The surface this binder covers is mostly strands and loops, with hydrophobic side chains set among charged ones. It belongs to a blue (type 1) copper domain-containing protein from a Candidatus Manganitrophaceae bacterium, and the sequence shown may be a single domain.

Target: MTYLEKRFKKPQMIIGLLACVAFSSCDLFPDPQSTKISIQPDSTYLEDAAFSPNPTIVHFGGTVVWKNNDKVIHSIVGDAKSGVCAFKSDEINQGRTYKKTFLKRTTCNYYCGVHGKTMRGKIIVR

The starting binder has 75 residues, forming three helices with a long loop after the second.

Starting binder: MSDEEIDLIVPFVLRLAAKTGSFDEAMKKFRRMLPGGSNDDDDNPAAEGQALNEEQREMYEAVRERIAKIRAALQ

Co-folded model of the target and the binder:
Amino acid sequence: MTYLEKRFKKPQMIIGLLACVAFSSCDLFPDPQSTKISIQPDSTYLEDAAFSPNPTIVHFGGTVVWKNNDKVIHSIVGDAKSGVCAFKSDEINQGRTYKKTFLKRTTCNYYCGVHGKTMRGKIIVR
Amino acid sequence: MSDEEIDLIVPFVLRLAAKTGSFDEAMKKFRRMLPGGSNDDDDNPAAEGQALNEEQREMYEAVRERIAKIRAALQ
Repeated sequence: MTYLEKRFKKPQMIIGLLACVAFSSCDLFPDPQSTKISIQPDSTYLEDAAFSPNPTIVHFGGTVVWKNNDKVIHSIVGDAKSGVCAFKSDEINQGRTYKKTFLKRTTCNYYCGVHGKTMRGKIIVR
Repeated sequence: MSDEEIDLIVPFVLRLAAKTGSFDEAMKKFRRMLPGGSNDDDDNPAAEGQALNEEQREMYEAVRERIAKIRAALQ
């Protein structure tokens, strides 16, 4: 016997559960958010100021979008060998983006793959 | 893979199912989020073909099992 069959014997109760899931205002399933990070103009040697905001705080399930607002090519490389922090973008031309959804509560350090650790950032996933 | 992490992911997938009206579409969208990120260009349409590493596969299968139990309970 399934859990819901024992608890919800009538179609109206099952419909009520589905209605909660269907309404986006149901607090049981909060919406993930998109957070933008700017790769700053003239940022190649700005270290912790190269990416803004830094550190960047996102909630679990949130998507981070890096936008290159500088005139030269950059890339985003997570400072880890494996796991959720081991991300690596392709080259990001001026005005283009790289995005990643974080599905683990952790802290990830990252840097620019083109310029190295003269450009540093940190993502905190809560 | 901890039960705490799975407990955070299942509601996220249920939210996707509510938005799309389909558990199958929700699971497809969830799978596309497990590999690395994506650049915004014409050559990056979808990550559906990317292989999952072992940790990502374990997470996917654990979530898939939990979603299947919820679907069966809702019929």

Every structure and outcome here comes from computation, and no affinity has been measured. Each candidate carries replacements in the binder and is compared with the parent, the best design so far.

Problem: What happens with E5R and A18P in helix 1, plus S38G in the loop?

Solution: Predicted affinity decreases sharply, and the candidate cannot be placed reliably on the target. In the parent, E5 grazes target K104, A18 has no lasting contact, and S38 pairs its backbone with target K99. Arginine could repel the lysine, proline could kink the helix, and glycine could loosen the loop. The starting design remains the parent.

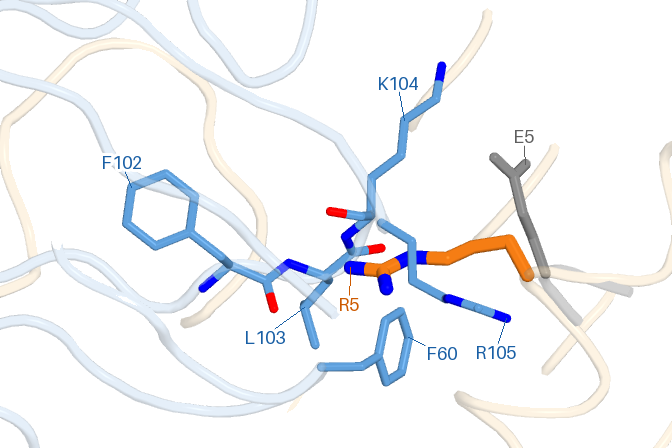
E5R laid onto the parent's pose near target L103, K104 and R105, with the old side chain gray, the new one orange and target residues blue. Dashes in these pictures mark polar contacts in a single prediction; the text follows the consensus of the predictions, so the two can differ.

Problem: How does the binder respond to P11Q in helix 1 and N39A in the loop?

Solution: Predicted affinity decreases, leaving the binding position uncertain. The parent's P11 rests against target F29, while N39 hydrogen-bonds to the backbone of target D90 and E91. Alanine has no side-chain amide to make those bonds, a plausible cost. Neither replacement is kept.

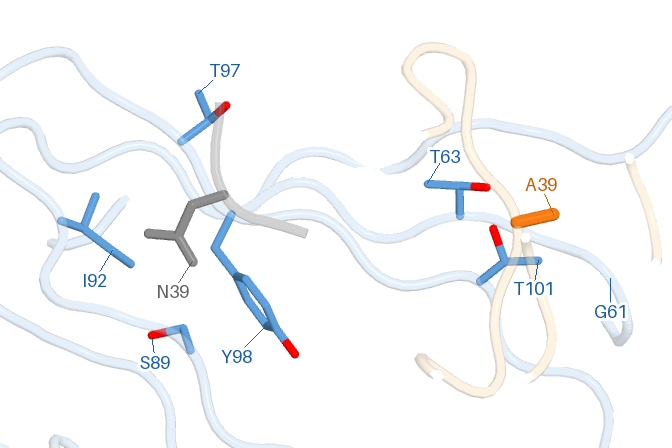
N39A laid onto the parent's pose, with target S89, T97 and Y98.

Problem: What about E5Y and P11A in helix 1, with N39L in the loop?

Solution: There is a large decrease in predicted affinity, and no dependable pose. Leucine is about the size of N39 but cannot form its side-chain hydrogen bonds. The binder also alters its contacts with target K104 and F29, so the cause is not isolated. The parent stays.

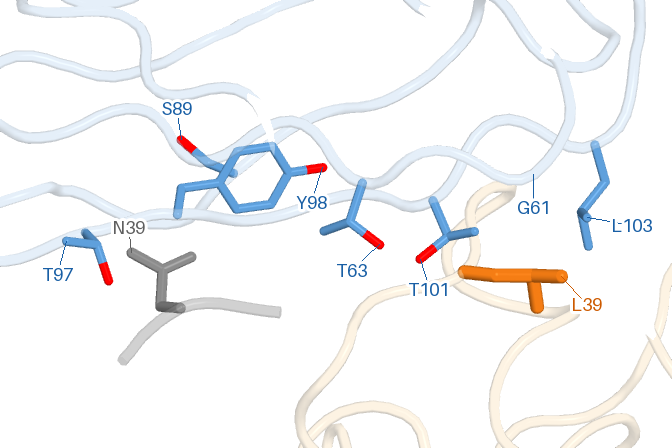
N39L superimposed on the parent's pose, with target S89, T97 and Y98.

Problem: Where do I9M and F12D in helix 1 lead, alongside G37A in the loop?

Solution: Predicted affinity decreases steeply, and the placement is unresolved. The parent's I9 leans on target F60, F12 nestles against target P32, G61 and L103, and the G37 backbone bonds to target Y98. Putting a charge in F12's largely nonpolar site is the likeliest problem, though alanine may also restrict the loop. All are discarded.

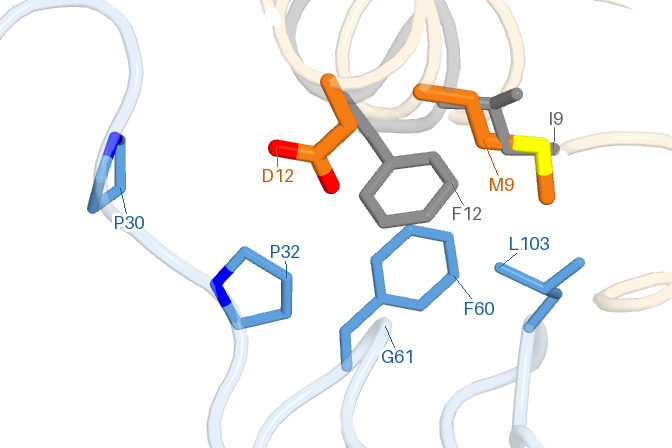
F12D and I9M laid onto the parent's pose, with target P32, F60, G61 and L103.

Problem: What follows from I9M paired with N39D?

Solution: Predicted affinity decreases, with no trustworthy pose. Aspartate keeps the shape of N39 but loses its hydrogen-bond donor and would bring negative charge toward target D90 and E91. Methionine may also fit differently against target F60. The pair is dropped.

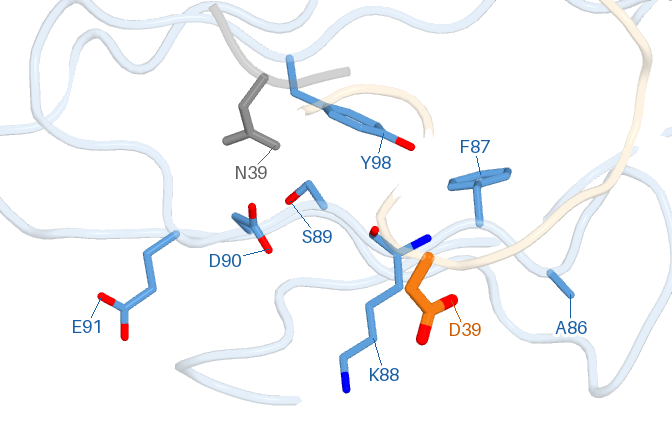
N39D superimposed on the parent's pose, with target D90, E91 and Y98.

Problem: How do I9F and K19N, both in helix 1, fare?

Solution: They decrease predicted affinity, and the complex becomes uncertain. Phenylalanine puts a rigid ring where I9 meets target F60, and asparagine removes a positive charge that lies close to target D31. Either could matter, and neither is retained.

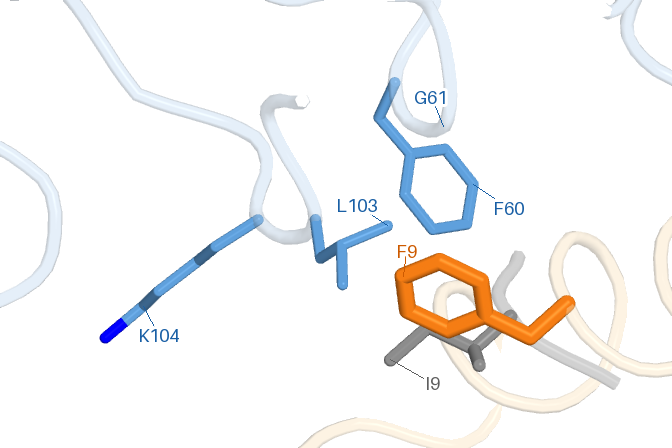
I9F beside target F60, G61 and L103.

Problem: What does E4W do together with I9M in the same helix?

Solution: Predicted affinity decreases, and no clear binding position emerges. The parent's E4 has no stable target partner, so its contacts offer no explanation. Methionine again replaces the branched side chain beside target F60, but is never tested alone. The parent is unchanged.

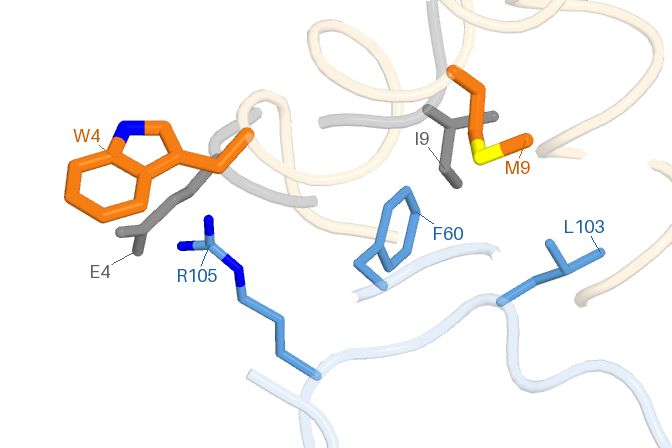
I9M and E4W with target F60, L103 and R105.

Problem: What is the effect of I9Y in helix 1, D40Y in the loop and I70F in helix 3?

Solution: A large decrease in predicted affinity results, without a reliable pose. The parent's D40 hydrogen-bonds to target T97 and pairs with its backbone, an arrangement a bulky ring could disrupt. Rings also replace I9 beside target F60 and I70, which only brushes target L4. None goes forward.

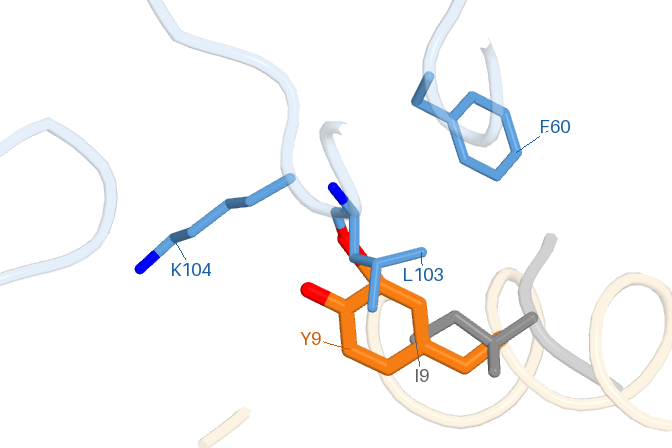
I9Y near target F60, L103 and K104.

Problem: What comes of P11E in helix 1 and A47F in the loop?

Solution: Predicted affinity increases greatly. E11 lies against target M13, whereas P11 lay against target F29. Binder V10, L14 and R15 gain contacts with target F8, I14 and L17, respectively, although R15 loses its salt bridge to target D31. Position 47 makes no lasting contact before or after. Removing proline may regularize the helix, but glutamine and alanine appeared here in unsuccessful candidates, and F47 could act indirectly. This candidate becomes the parent.

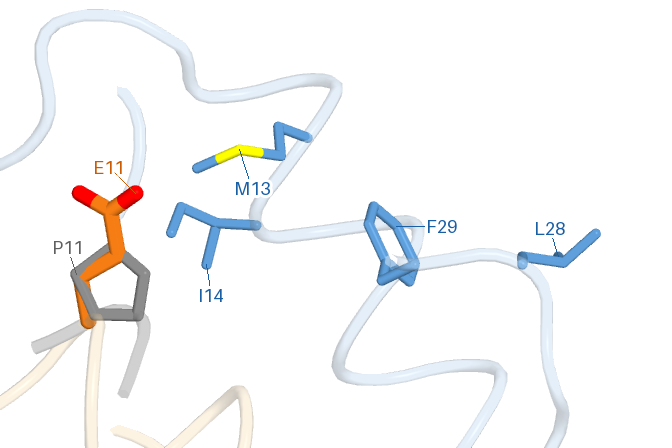
P11E with target M13, I14, L28 and F29.

Problem: How do D7Y, I9W and T20A, all in helix 1, compare with this parent?

Solution: Predicted affinity decreases. Once marginal, positions 7 and 9 now engage: Y7 hydrogen-bonds to target Y3, and W9 presses against target F60 and L103 and bonds to the latter's backbone. A20, like T20, only skims target S25. However, the binder's loop loses hydrogen bonds to target D90, Y98 and K99, which probably outweighs the gains. The parent stands.

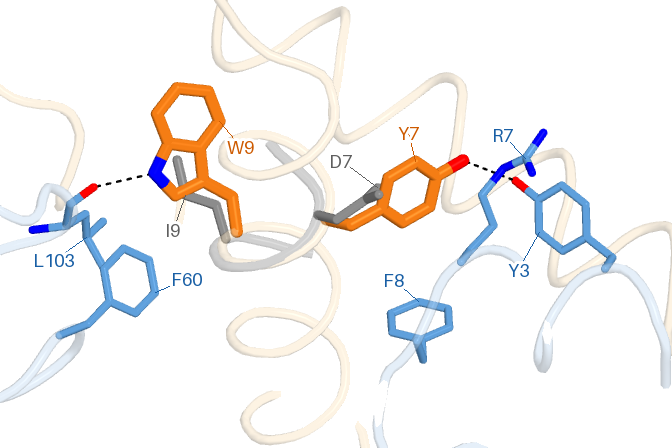
D7Y and I9W with target Y3, R7, F8, F60 and L103.

Problem: What do I9N and A17V in helix 1 do with S38I in the loop?

Solution: Predicted affinity increases. N9 hydrogen-bonds to the backbone of target L103, which I9 only grazed, and binder L8 regains contact with target R105. V17 stays peripheral, near target L17 and V21. I38 preserves the backbone pairing with target K99, and its β-branched side chain may favor that extended shape. Credit cannot be divided, and all three pass to the new parent.

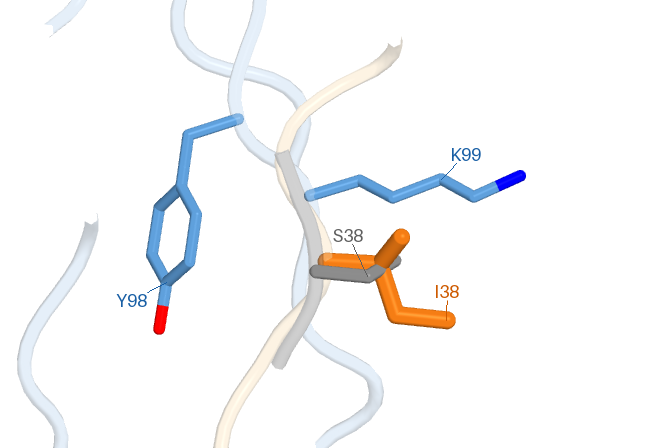
S38I alongside target Y98 and K99.

Problem: What happens with L14K, M33I and K69A, one in each helix?

Solution: Predicted affinity increases, and the binder shifts. M33 touched target T101, whereas I33 also reaches target L103, a good match for a compact hydrophobic side chain. K14 gives up L14's contact with target F8, and position 69 has no stable partner either way. Binder D7 loses its salt bridge to target R7, but F12 gains target T101, I38 settles against target K99, and N39 adds a hydrogen bond to target D90. A closer fit along this strand and the nearby loop may explain the gain. All three are carried forward.

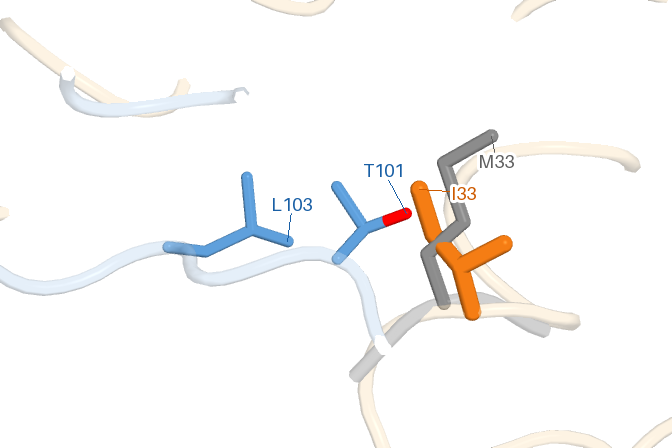
M33I with target T101 and L103.

Problem: How does F30Y in helix 2 fare with E55G and L74G in helix 3?

Solution: Predicted affinity decreases. Y30 meets target L103 as F30 did, and positions 55 and 74 remain without lasting contacts. The pose moves, however, costing binder I33 its contact with target L103, I38 its side-chain contact with target K99, and N39 a bond to target D90. The added hydroxyl or helix-weakening glycines could be responsible. The parent is retained.

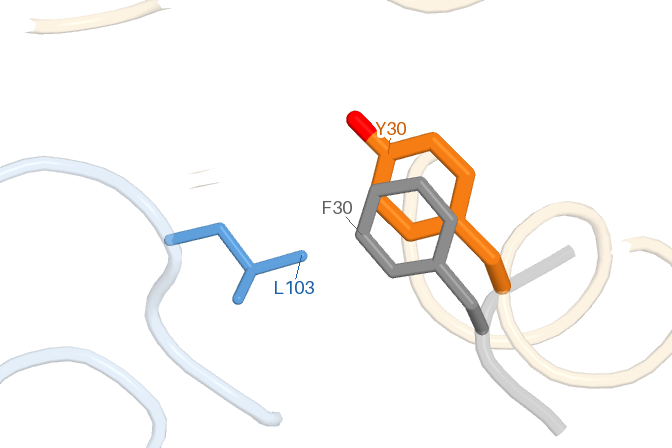
F30Y next to target L103.

Problem: What about V17R in helix 1, with E55L and L74F in helix 3?

Solution: Predicted affinity decreases sharply, and the binder has no dependable placement. None of these positions holds the target steadily in the parent, so contacts do not explain the result. An effect on the binder's own fold is possible. The candidate is set aside.

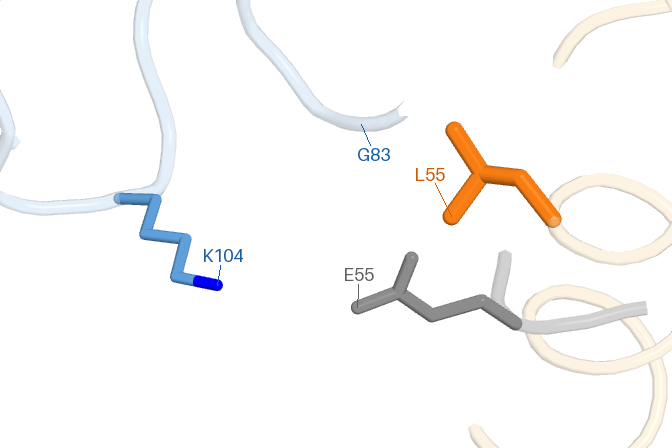
E55L laid onto the parent's pose, with target G83 and K104.

Problem: Where do L8M and R15M in helix 1 lead, together with I70Y in helix 3?

Solution: They lead to a decrease in predicted affinity. M8 keeps L8's contacts with target F60 and R105, M15 reaches target F29 where R15 only brushed target P30, and position 70 stays uninvolved. As the pose shifts, binder F12 leaves target T101, and I38 and N39 loosen their hold on target K99 and D90. Those losses seem to count for more, and the parent stays.

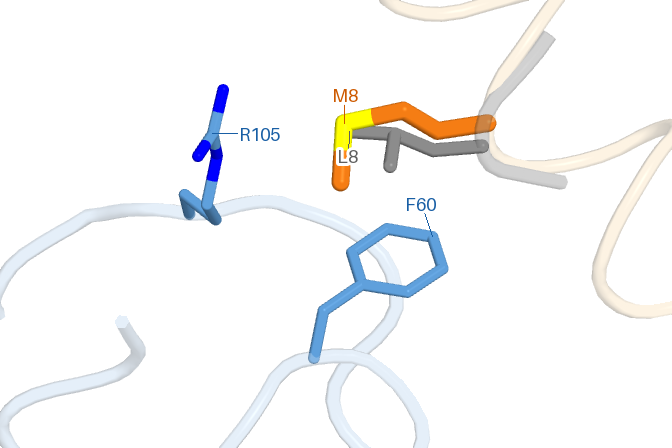
L8M with target F60 and R105.

Problem: What do N9L and E11Y in helix 1 bring?

Solution: Predicted affinity decreases greatly. The parent's N9 now only grazes target F60 and L103, and E11 has no stable partner. L9 sits against both those residues, Y11 meets target F29, and R15 gains salt bridges to target D27 and D31. But the shifted binder loses its G37 and I38 backbone bonds to target Y98 and K99, and E5's salt bridge to target K104. New helix contacts again appear to come at the loop's expense. Both replacements are dropped.

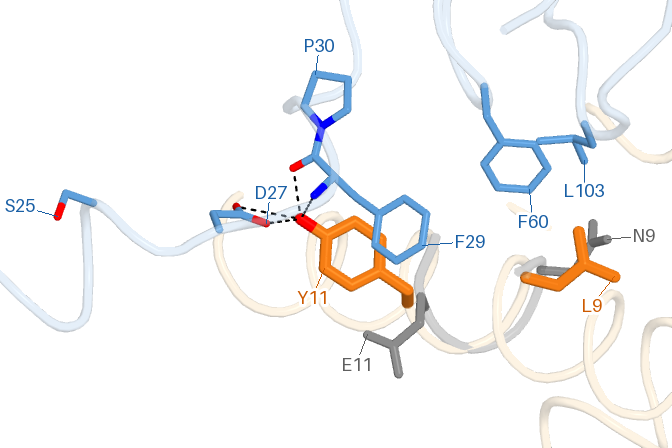
N9L and E11Y with target D27, F29, F60 and L103.

Problem: What is the result of N9S in helix 1, with I38L and D41R in the loop?

Solution: The decrease in predicted affinity is large, and the pose is uncertain. The parent's D41 forms a salt bridge with target R96, which arginine would probably repel. Leucine also changes the branching against target K99, and serine shortens a side chain near target F60 and L103. The parent holds.

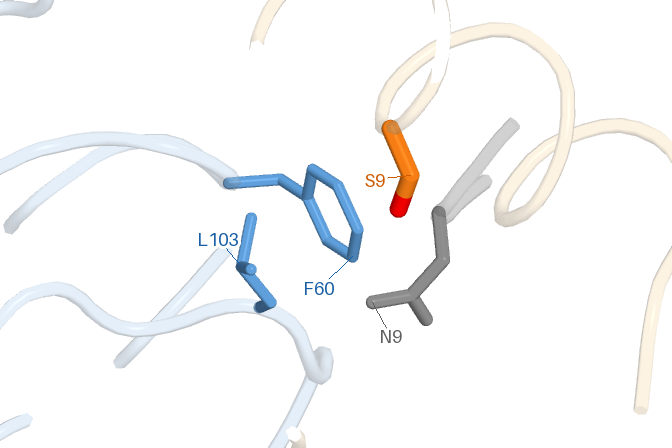
N9S near target F60 and L103.

Problem: How does the binder respond to L8I in helix 1 and N39S in the loop?

Solution: Predicted affinity decreases steeply, with no reliable placement. The parent's N39 hydrogen-bonds to target D90 and lies against target Y98, and serine may be too short for that role. Isoleucine also reshapes L8's fit against target F60 and R105. Neither is kept.

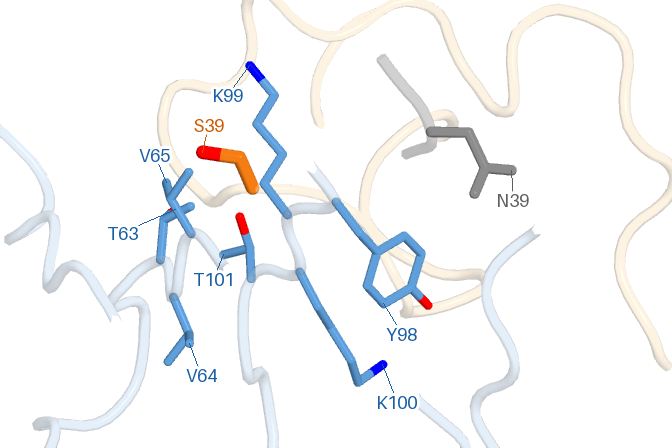
N39S laid onto the parent's pose, with target Y98, K99 and T101.

The best design overall is the candidate that introduces L14K, M33I and K69A, while inheriting I9N, P11E, A17V, S38I and A47F. Its predicted affinity is far above that of the start, and its interface is modelled with confidence.

Final binder: MSDEEIDLNVEFVKRLVAKTGSFDEAMKKFRRILPGGINDDDDNPAFEGQALNEEQREMYEAVRERIAAIRAALQ

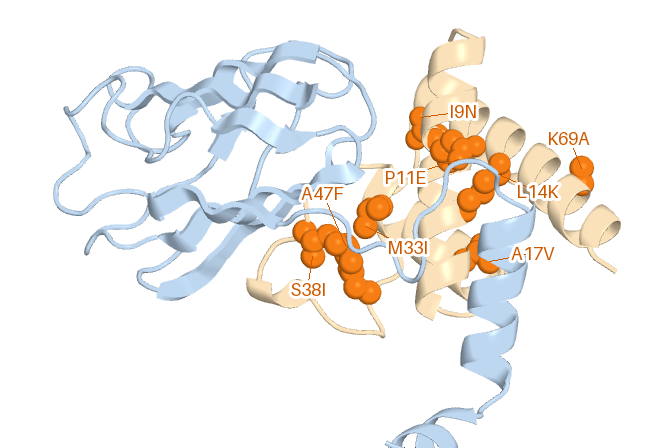
The final complex, with the target pale blue, the binder pale orange and the side chains that differ from the start as orange spheres.

The predictions favor a binder whose loop runs along the target strand from R96 to K99. Binder G37, I38 and D40 supply backbone hydrogen bonds, and the N39 amide engages target D90. Every candidate replacing N39 loses predicted affinity, though always with other changes present.

They also favor hydrophobic side chains on the neighboring patch: binder L8 against target F60, and F12, F30 and I33 around target L103. Complementary charges border these contacts, with binder E4, E5 and K19 pairing with target R105, K104 and D31, binder D40 and D41 with target R96, and binder D43 with target K99. Binder D42 sits near the like-charged target D90, a possible weakness left untested.

With the caution that no replacement is tried alone, the predictions argue against charge at binder position 12, charge reversal at 5 or 41, aromatic bulk at 9, and above all any new helix contact that pulls the loop away from the target's strand.